# Fitting a nanobody to LiuR

How do you cover a surface where greasy side chains lie among charged ones, when burying a charge costs it its water? That was the problem posed by a mostly helical site on LiuR, a predicted MerR-family transcriptional regulator from Geomicrobium.

The target sequence: MAWTITELAQQFDVTTRTIRFYEEKGLIHPDRTDAGQRTYSKREFVRLRLILRGKRYGFSLSEIAEMIELFDVDRTEQKQLETTITYGRKKVAELNETIESFIALRDEMEEMLVTFEDKLQRINKLE

The starting nanobody: DVQLVESGGGLVQPGGSLRLSCAASESISIMSYDAWYRQGPGEQRELVAVIYYFGDTNYADSVKGRFTISRDNAKNMVYLLMSNLRPEDTAVYYCNRNDEEPWGQGTQVTVSS

The predicted pose of the binder on its target:
């Protein structure tokens, strides 16, 4: 099957602008009909699915592009899973570091607010 | 090479149902898709349905709403459930991975009264 840009956008619930953006970034490579219309193959369907999954999990477009290229070179499920696990474990580690820094920030703000509340309470009591 | 073996074809009356099976020698990979094609007498092979690794499916307009493609990953099986069959569905049905060789022998479906 081949899709027009509108059909592909509808299939993935995205805008045609989004698909054109990925084309501009070199992630999607449409073919052309004899009449000059863009068409998208099953292979481009797979690439768009992977792009959208990677974005959902917070991967950059460059990381997604690297994974897709590795998958295209080695088409065995084993190697594709090993690559996915490697990138996924790295992303989880990055997320854990971000979570820890936000917890530290939240705790610092809470301590500062308690300090300010105590000062204000003392000011109100001394008149 | 992935080997794909079709089965389940037969003779059926118009309006009937039939379930085709495809046994794959290897599990599907992330960048792969499995598809059913059909070829009628004197016709070119045409795409009927496709299923992708993550479970997306697409259908030819001529079979949409009547045919359902599905997969059992544990058994490395792909199925085509055909309902409300018409004489024009008469063809040899092939399953294939990634639109690549080799193609199997196919399974004959004949819809006639």
């Amino acid at each position: 099957m081949a899709w027009t840009i509108t059909e592909l956008a509808q299939q993935f619930d995205v805008t045609t602008r989004t698909i054109r953006f990925y084309e501009e970034k070199g992630l999607i490579h449409p073919d052309r009909t004899d009449a000059g219309q863009r068409t998208y193959s099953k292979r481009e369907f797979v690439r768009l699915r992977l792009i959208l999954r990677g974005k959902r999990y917070g991967f950059s477009l460059s990381e997604i592009a690297e994974m897709i290229e590795l998958f295209d070179v080695d088409r065995t499920e084993q190697k594709q899973l090993e690559t996915t696990i490697t990138y996924g474990r790295k992303k989880v580690a990055e997320l854990n570091e971000t979570i820890e820094s936000f917890i530290a920030l939240r705790d610092e703000m809470e301590e500062m607010l308690v300090t300010f509340e105590d000062k204000l309470q003392r000011i109100n009591k001394l008149e | 090479d992935v080997q794909l073996v079709e089965s389940g074809g037969g003779l059926v009356q118009p309006g009937g149902s039939l379930r085709l099976s495809c046994a794959a020698s290897e599990s599907i990979s992330i960048m792969s898709y499995d598809a059913w094609y059909r070829q009628g007498p004197g016709e070119q092979r045409e795409l009927v349905a496709v299923i992708y690794y993550f479970g997306d499916t697409n259908y030819a307009d001529s079979v949409k709403g009547r045919f359902t493609i599905s997969r059992d990953n544990a058994k490395n099986m792909v199925y085509l459930l055909m309902s409300n069959l018409r004489p024009e569905d008469t063809a040899v049905y092939y399953c294939n991975r990634n639109d690549e060789e080799p193609w199997g022998q196919g399974t004959q479906v004949t819809v006639s009264s």

Every structure and outcome here was computed, and none was verified by measurement. Numbering runs sequentially along each chain, without an antibody scheme, and the parent sequence always means the best design so far.

## 1. I28->F

We began in the binder's CDR1 with I28->F, where isoleucine only grazed target E77. In silico, the change lowered affinity sharply. No reliable pose emerged, and so faint an original contact did not explain the loss.

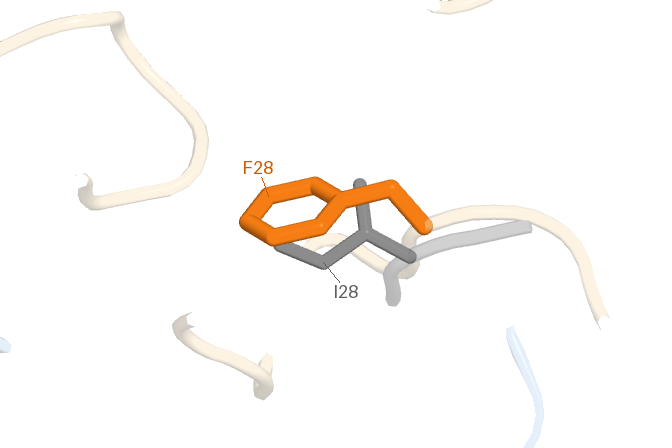
I28->F laid onto the parent's pose, with the old side chain gray and the new orange; target residues, blue in other close-ups, were too distant to draw. Each close-up shows one of several predicted models, with close polar atoms joined by dashes; only those that persist from model to model count as bonds in the text.

## 2. Y53->F, D56->S, N58->G

These changes all fell in CDR2. Binder Y53 had brushed target E77 and L81, D56 had lain against target F45 and paired with R49, and N58 had rested on target M1 and W3. What the trio did to predicted binding was weaken it greatly. The pose was uncertain, and although serine could not keep the salt bridge, no single change could be blamed.

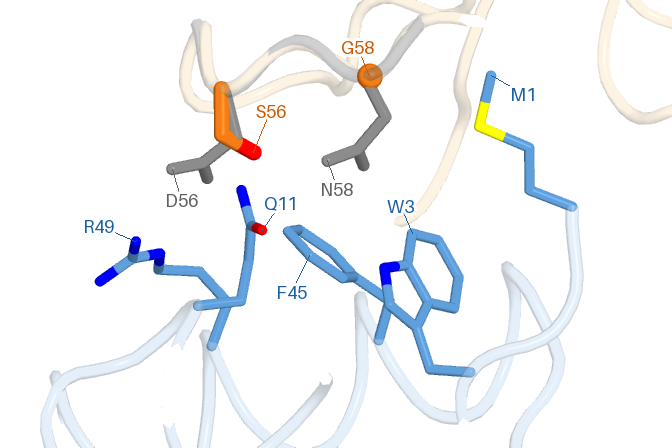
N58->G and D56->S on the parent's pose, with target M1, W3, F45 and R49.

## 3. D56->Y

Next, D56->Y alone replaced the aspartate that met target F45 and R49. As a variant of the parent sequence, this was a far weaker predicted binder. It could not be placed reliably, but a ring was probably no substitute for a negative charge beside arginine.

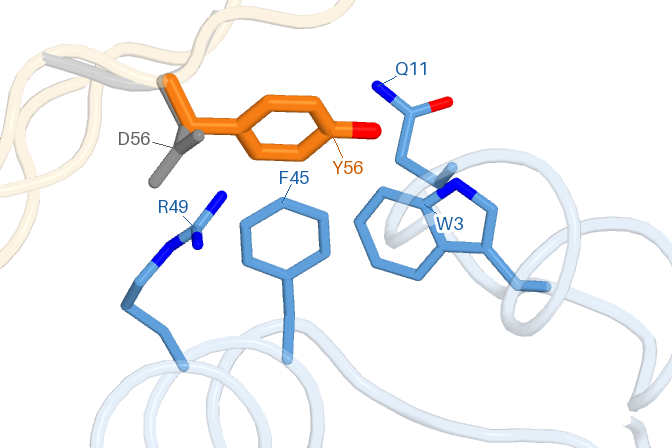
D56->Y on the parent's pose, near target F45 and R49.

## 4. I28->H, N58->K, D99->G

Here each loop changed. Binder I28 had skimmed target E77, N58 had touched target M1 and W3, and D99 in CDR3 had formed a salt bridge with target K42. What these changes did, basically, was reduce modelled binding severely, leaving no dependable pose. Making the binder more positive may have suited this arginine- and lysine-rich site poorly.

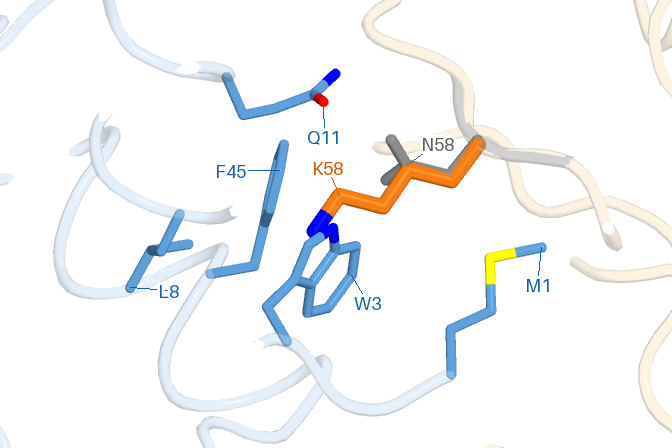
N58->K on the parent's pose, near target M1, W3 and F45.

## 5. F54->H

With F54->H we changed a CDR2 ring that had leaned on target L50 and R53. Predicted affinity fell far below that of the parent sequence. The new contacts were unresolved, but smaller, more polar histidine was plausibly a poorer cover for leucine and arginine's hydrocarbon stem.

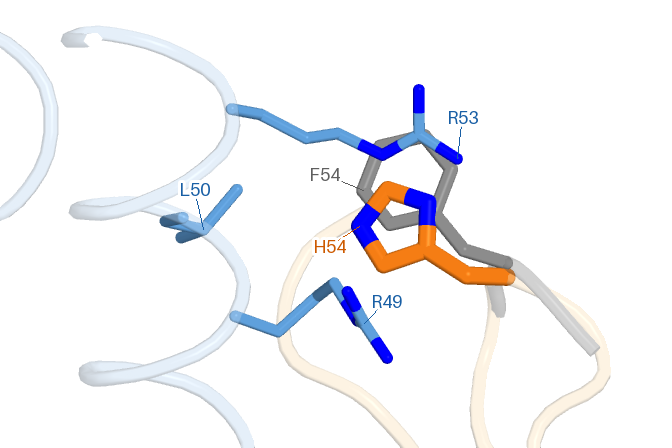
F54->H on the parent's pose, with target R49, L50 and R53.

## 6. Y53->N

Next door, Y53->N replaced the tyrosine that lightly touched target E77 and L81. In silico, affinity dropped steeply. There was no trustworthy pose, and those slight contacts offered little explanation; perhaps the ring helped shape CDR2.

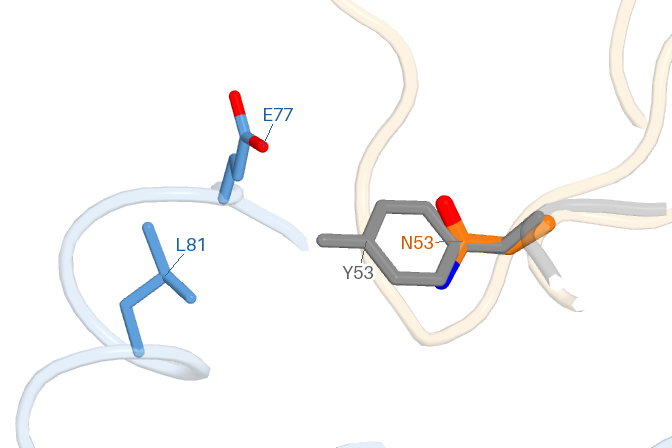
Y53->N on the parent's pose, beside target E77 and L81.

## 7. M31->Y, Y33->D, Y53->H

In CDR1, M31 had nestled among target V46, L50, F71 and Q80, its backbone hydrogen-bonded to Q80, while Y33 had lain against target K42. Binder Y53 had just reached target E77 and L81. What changing them together did to computed binding was weaken it. The pose was unsettled; tyrosine may have crowded methionine's niche, but the effects could not be separated.

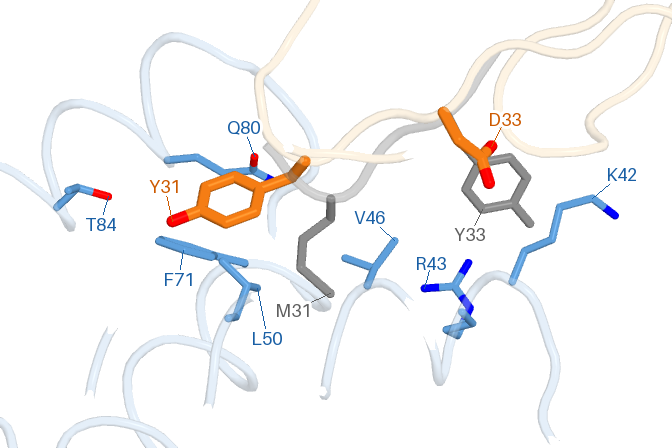
M31->Y and Y33->D on the parent's pose, with target K42, V46, L50, F71 and Q80.

## 8. S29->Q, N58->M, N98->S

Binder S29, in CDR1, had hydrogen-bonded to the backbone of target R75 and pressed against E77. Binder N58 had sat on target M1 and W3, and N98 in CDR3 had grazed target R75. Compared with the parent sequence, still the starting nanobody, this design was a much weaker predicted binder. Without a credible pose, the cause stayed open.

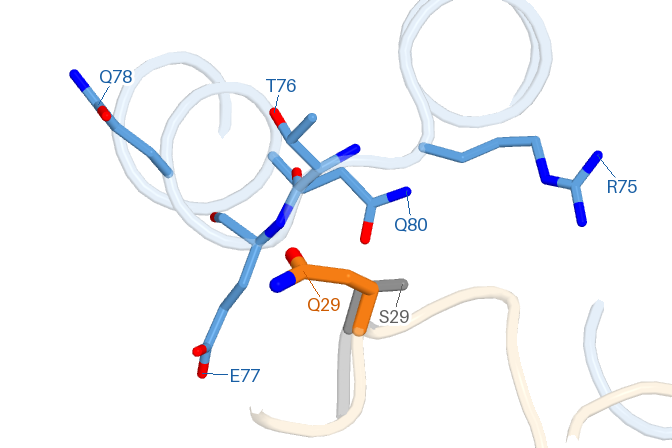
S29->Q on the parent's pose, near target R75, E77 and Q80.

## 9. S29->G

Now S29->G removed the side chain altogether from the position that met target E77 and the R75 backbone. What this did, basically, was boost predicted binding, and the design became the parent sequence.

Glycine only skimmed target R75, E77 and Q80, and binder I30 left target L50. Binder Y53, however, now settled against target E77 and hydrogen-bonded to it. Glycine's small size and backbone freedom may have let the loops seat better, repaying the lost hydrogen bond.

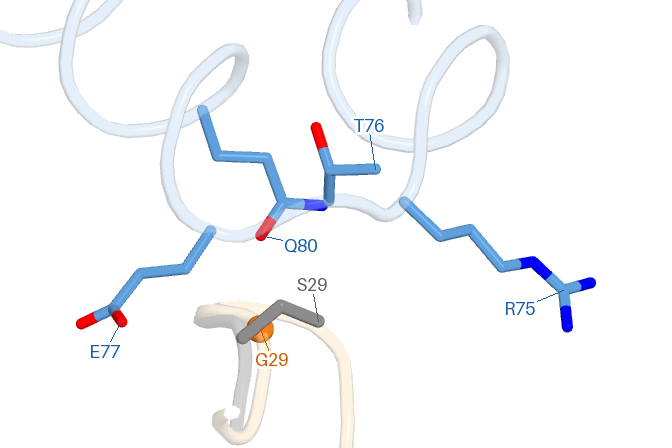
S29->G with target R75, T76, E77 and Q80.

## 10. M31->L

On that new background, M31->L swapped one hydrophobic residue for another against target V46, L50 and F71. The status of this design was greatly diminished predicted affinity. No pose was convincing, but branched leucine may have fitted badly where slender methionine could bend.

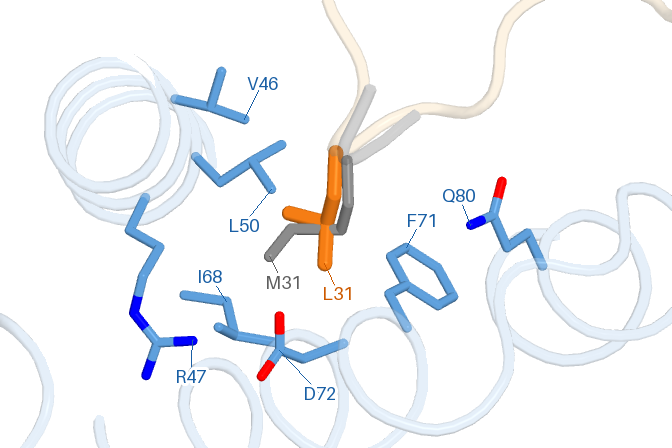
M31->L among target V46, L50, I68 and F71.

## 11. I30->F, Y33->W, Y52->D

Binder I30 had touched target F71 and Q80, with a backbone hydrogen bond to Q80. Binder Y33 had met target K42 and V46, and Y52 in CDR2 had covered both, along with F45. In silico, the combination raised affinity, and all three changes were carried forward.

Binder F30 kept isoleucine's contacts and added target L81, W33 lay against target K42 and R43, and D52 touched target V46 and K42, forming a salt bridge with the lysine. Binder D99 lost its own bridge to K42. Meanwhile, binder M31 traded target V46 for R47 and D72, and binder V50 reached target M1. Broader rings and a well-placed charge could both have helped, though neither was isolated here.

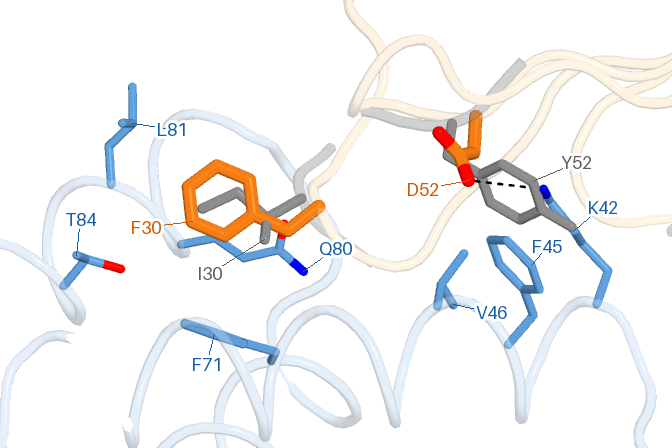
I30->F and Y52->D with target K42, V46, F71, Q80 and L81.

## 12. F54->H, N58->D, E100->D

By now binder F54 lay against target R49, L50 and R53, while N58 touched target M1 and W3 and hydrogen-bonded to K42. In CDR3, E100 paired with target R75. What these changes did to modelled binding was weaken it greatly.

Binder H54 stayed on target R49 and hydrogen-bonded to R53 but lost L50, and D58 retained only target M1. Binder D100 kept the R75 bridge, and D52 gained one to target R49. The new polar contacts apparently could not repay the lost packing, consistent with F54->H alone.

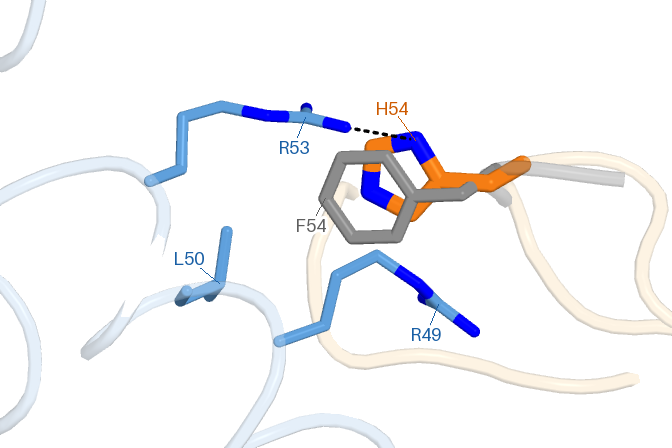
F54->H with target R49, L50 and R53.

## 13. N58->Y

Then N58->Y put a ring where asparagine had met target M1, W3 and K42. As a variant of the parent sequence, it was a weaker predicted binder. Tyrosine held only M1, and binder D52 slipped off target V46. The rigid ring probably could not meet W3 and K42 as the amide had.

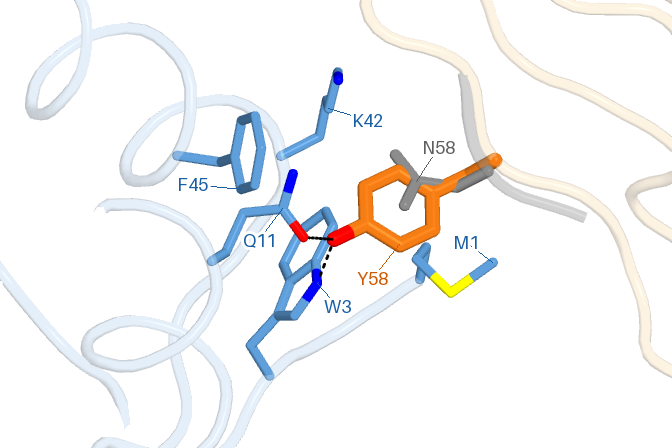
N58->Y near target M1, W3 and K42.

## 14. N58->Q

At the same position, N58->Q lengthened by one carbon the side chain that touched target M1 and W3 and hydrogen-bonded to K42. What it did, basically, was boost computed binding, giving us a new parent sequence.

Glutamine kept the same partners, while binder V50 lost target M1. The contacts therefore did not explain the gain, although extra reach may have eased the amide's geometry.

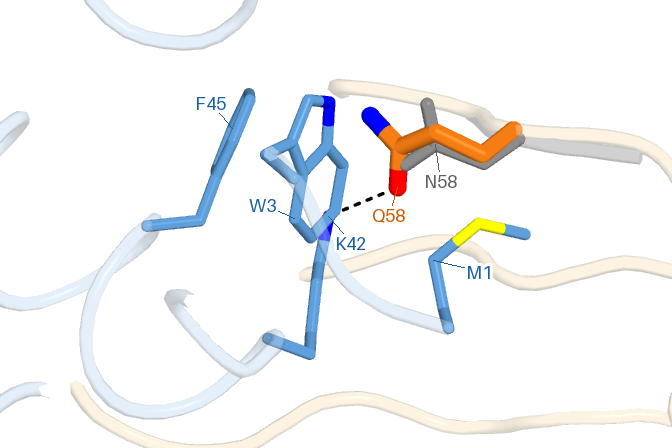
N58->Q with target M1, W3, K42 and F45.

## 15. M31->F

Back in CDR1, M31->F replaced a methionine now surrounded by target R47, L50, I68, F71 and D72. Predicted affinity was much diminished, and methionine stayed. Phenylalanine touched the very same residues, so the contacts gave no explanation. As with leucine, I would suspect the shape of the side chain.

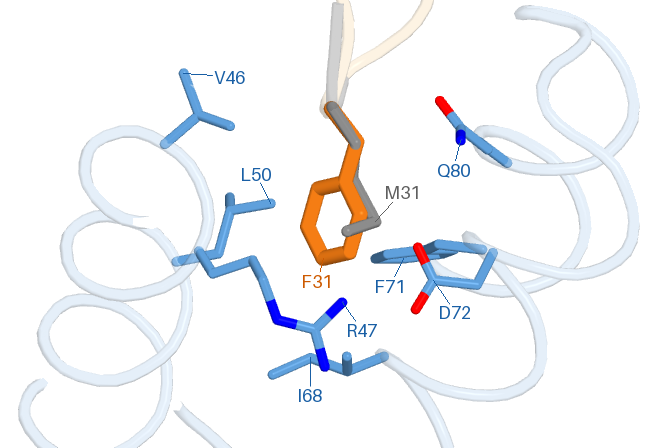
M31->F among target R47, L50, I68, F71 and D72.

## 16. W33->T

With W33->T, a small polar residue replaced the CDR1 indole lying against target K42 and R43. In silico, this lowered affinity markedly.

Threonine scarcely reached target K42 and V46. Binder D52 lost its packing against K42, and Q58 its hydrogen bond to it. Binder D52 gained a salt bridge to target R49, while D56 moved its packing from target F45 to R49. Tryptophan had probably both covered surface and held the lysine in place for its other partners.

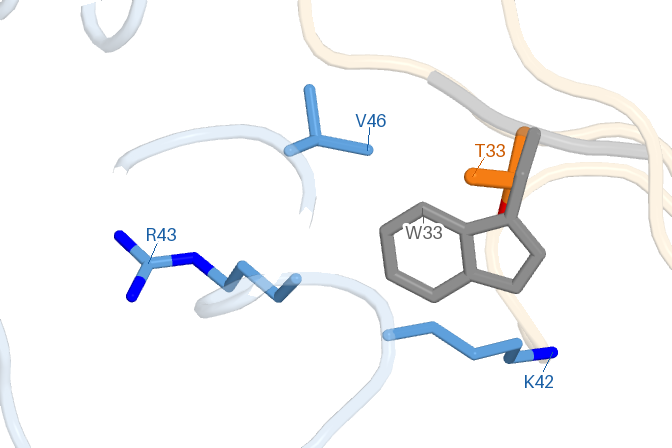
W33->T with target K42, R43 and V46.

## What the target wanted

The best sequence was design 14, which carried S29->G, I30->F, Y33->W, Y52->D and N58->Q. It had a confidently modelled interface and was predicted to bind far better than the start.

The final nanobody: DVQLVESGGGLVQPGGSLRLSCAASESIGFMSWDAWYRQGPGEQRELVAVIDYFGDTQYADSVKGRFTISRDNAKNMVYLLMSNLRPEDTAVYYCNRNDEEPWGQGTQVTVSS

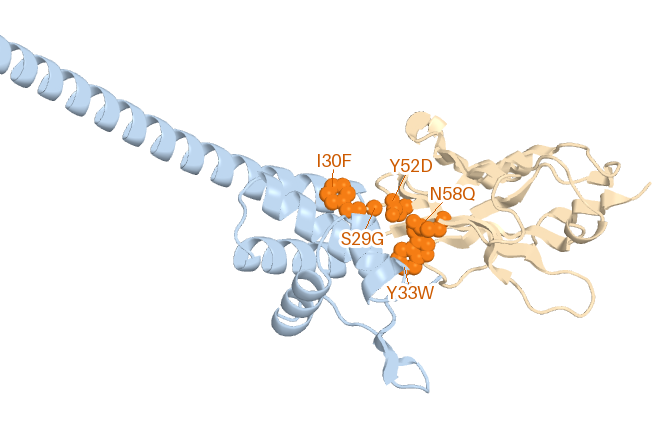
The whole final complex, with the target pale blue, the binder pale orange and the side chains changed from the start as orange spheres.

The predictions favored an interface carried mainly by CDR1 and CDR2. On the hydrophobic patch around target L50, F71 and L81, that meant flexible methionine at binder position 31 and phenylalanine at 54, with glycine nearby at 29. Phenylalanine at 30 fitted too, though it was never tested alone.

Around target K42, they favored a broad ring at binder position 33 and a neutral amide, preferably glutamine, at 58, alongside an aspartate at 52 that likewise arrived only in combination. Acidic side chains at binder positions 56 and 100 answered target R49 and R75.

They argued against leucine or a ring at binder position 31, a small residue at 33, histidine at 54 and tyrosine at 56 or 58. They also counselled care with binder I28 and Y53, where a single change at a faint contact was enough to cost a great deal of predicted affinity.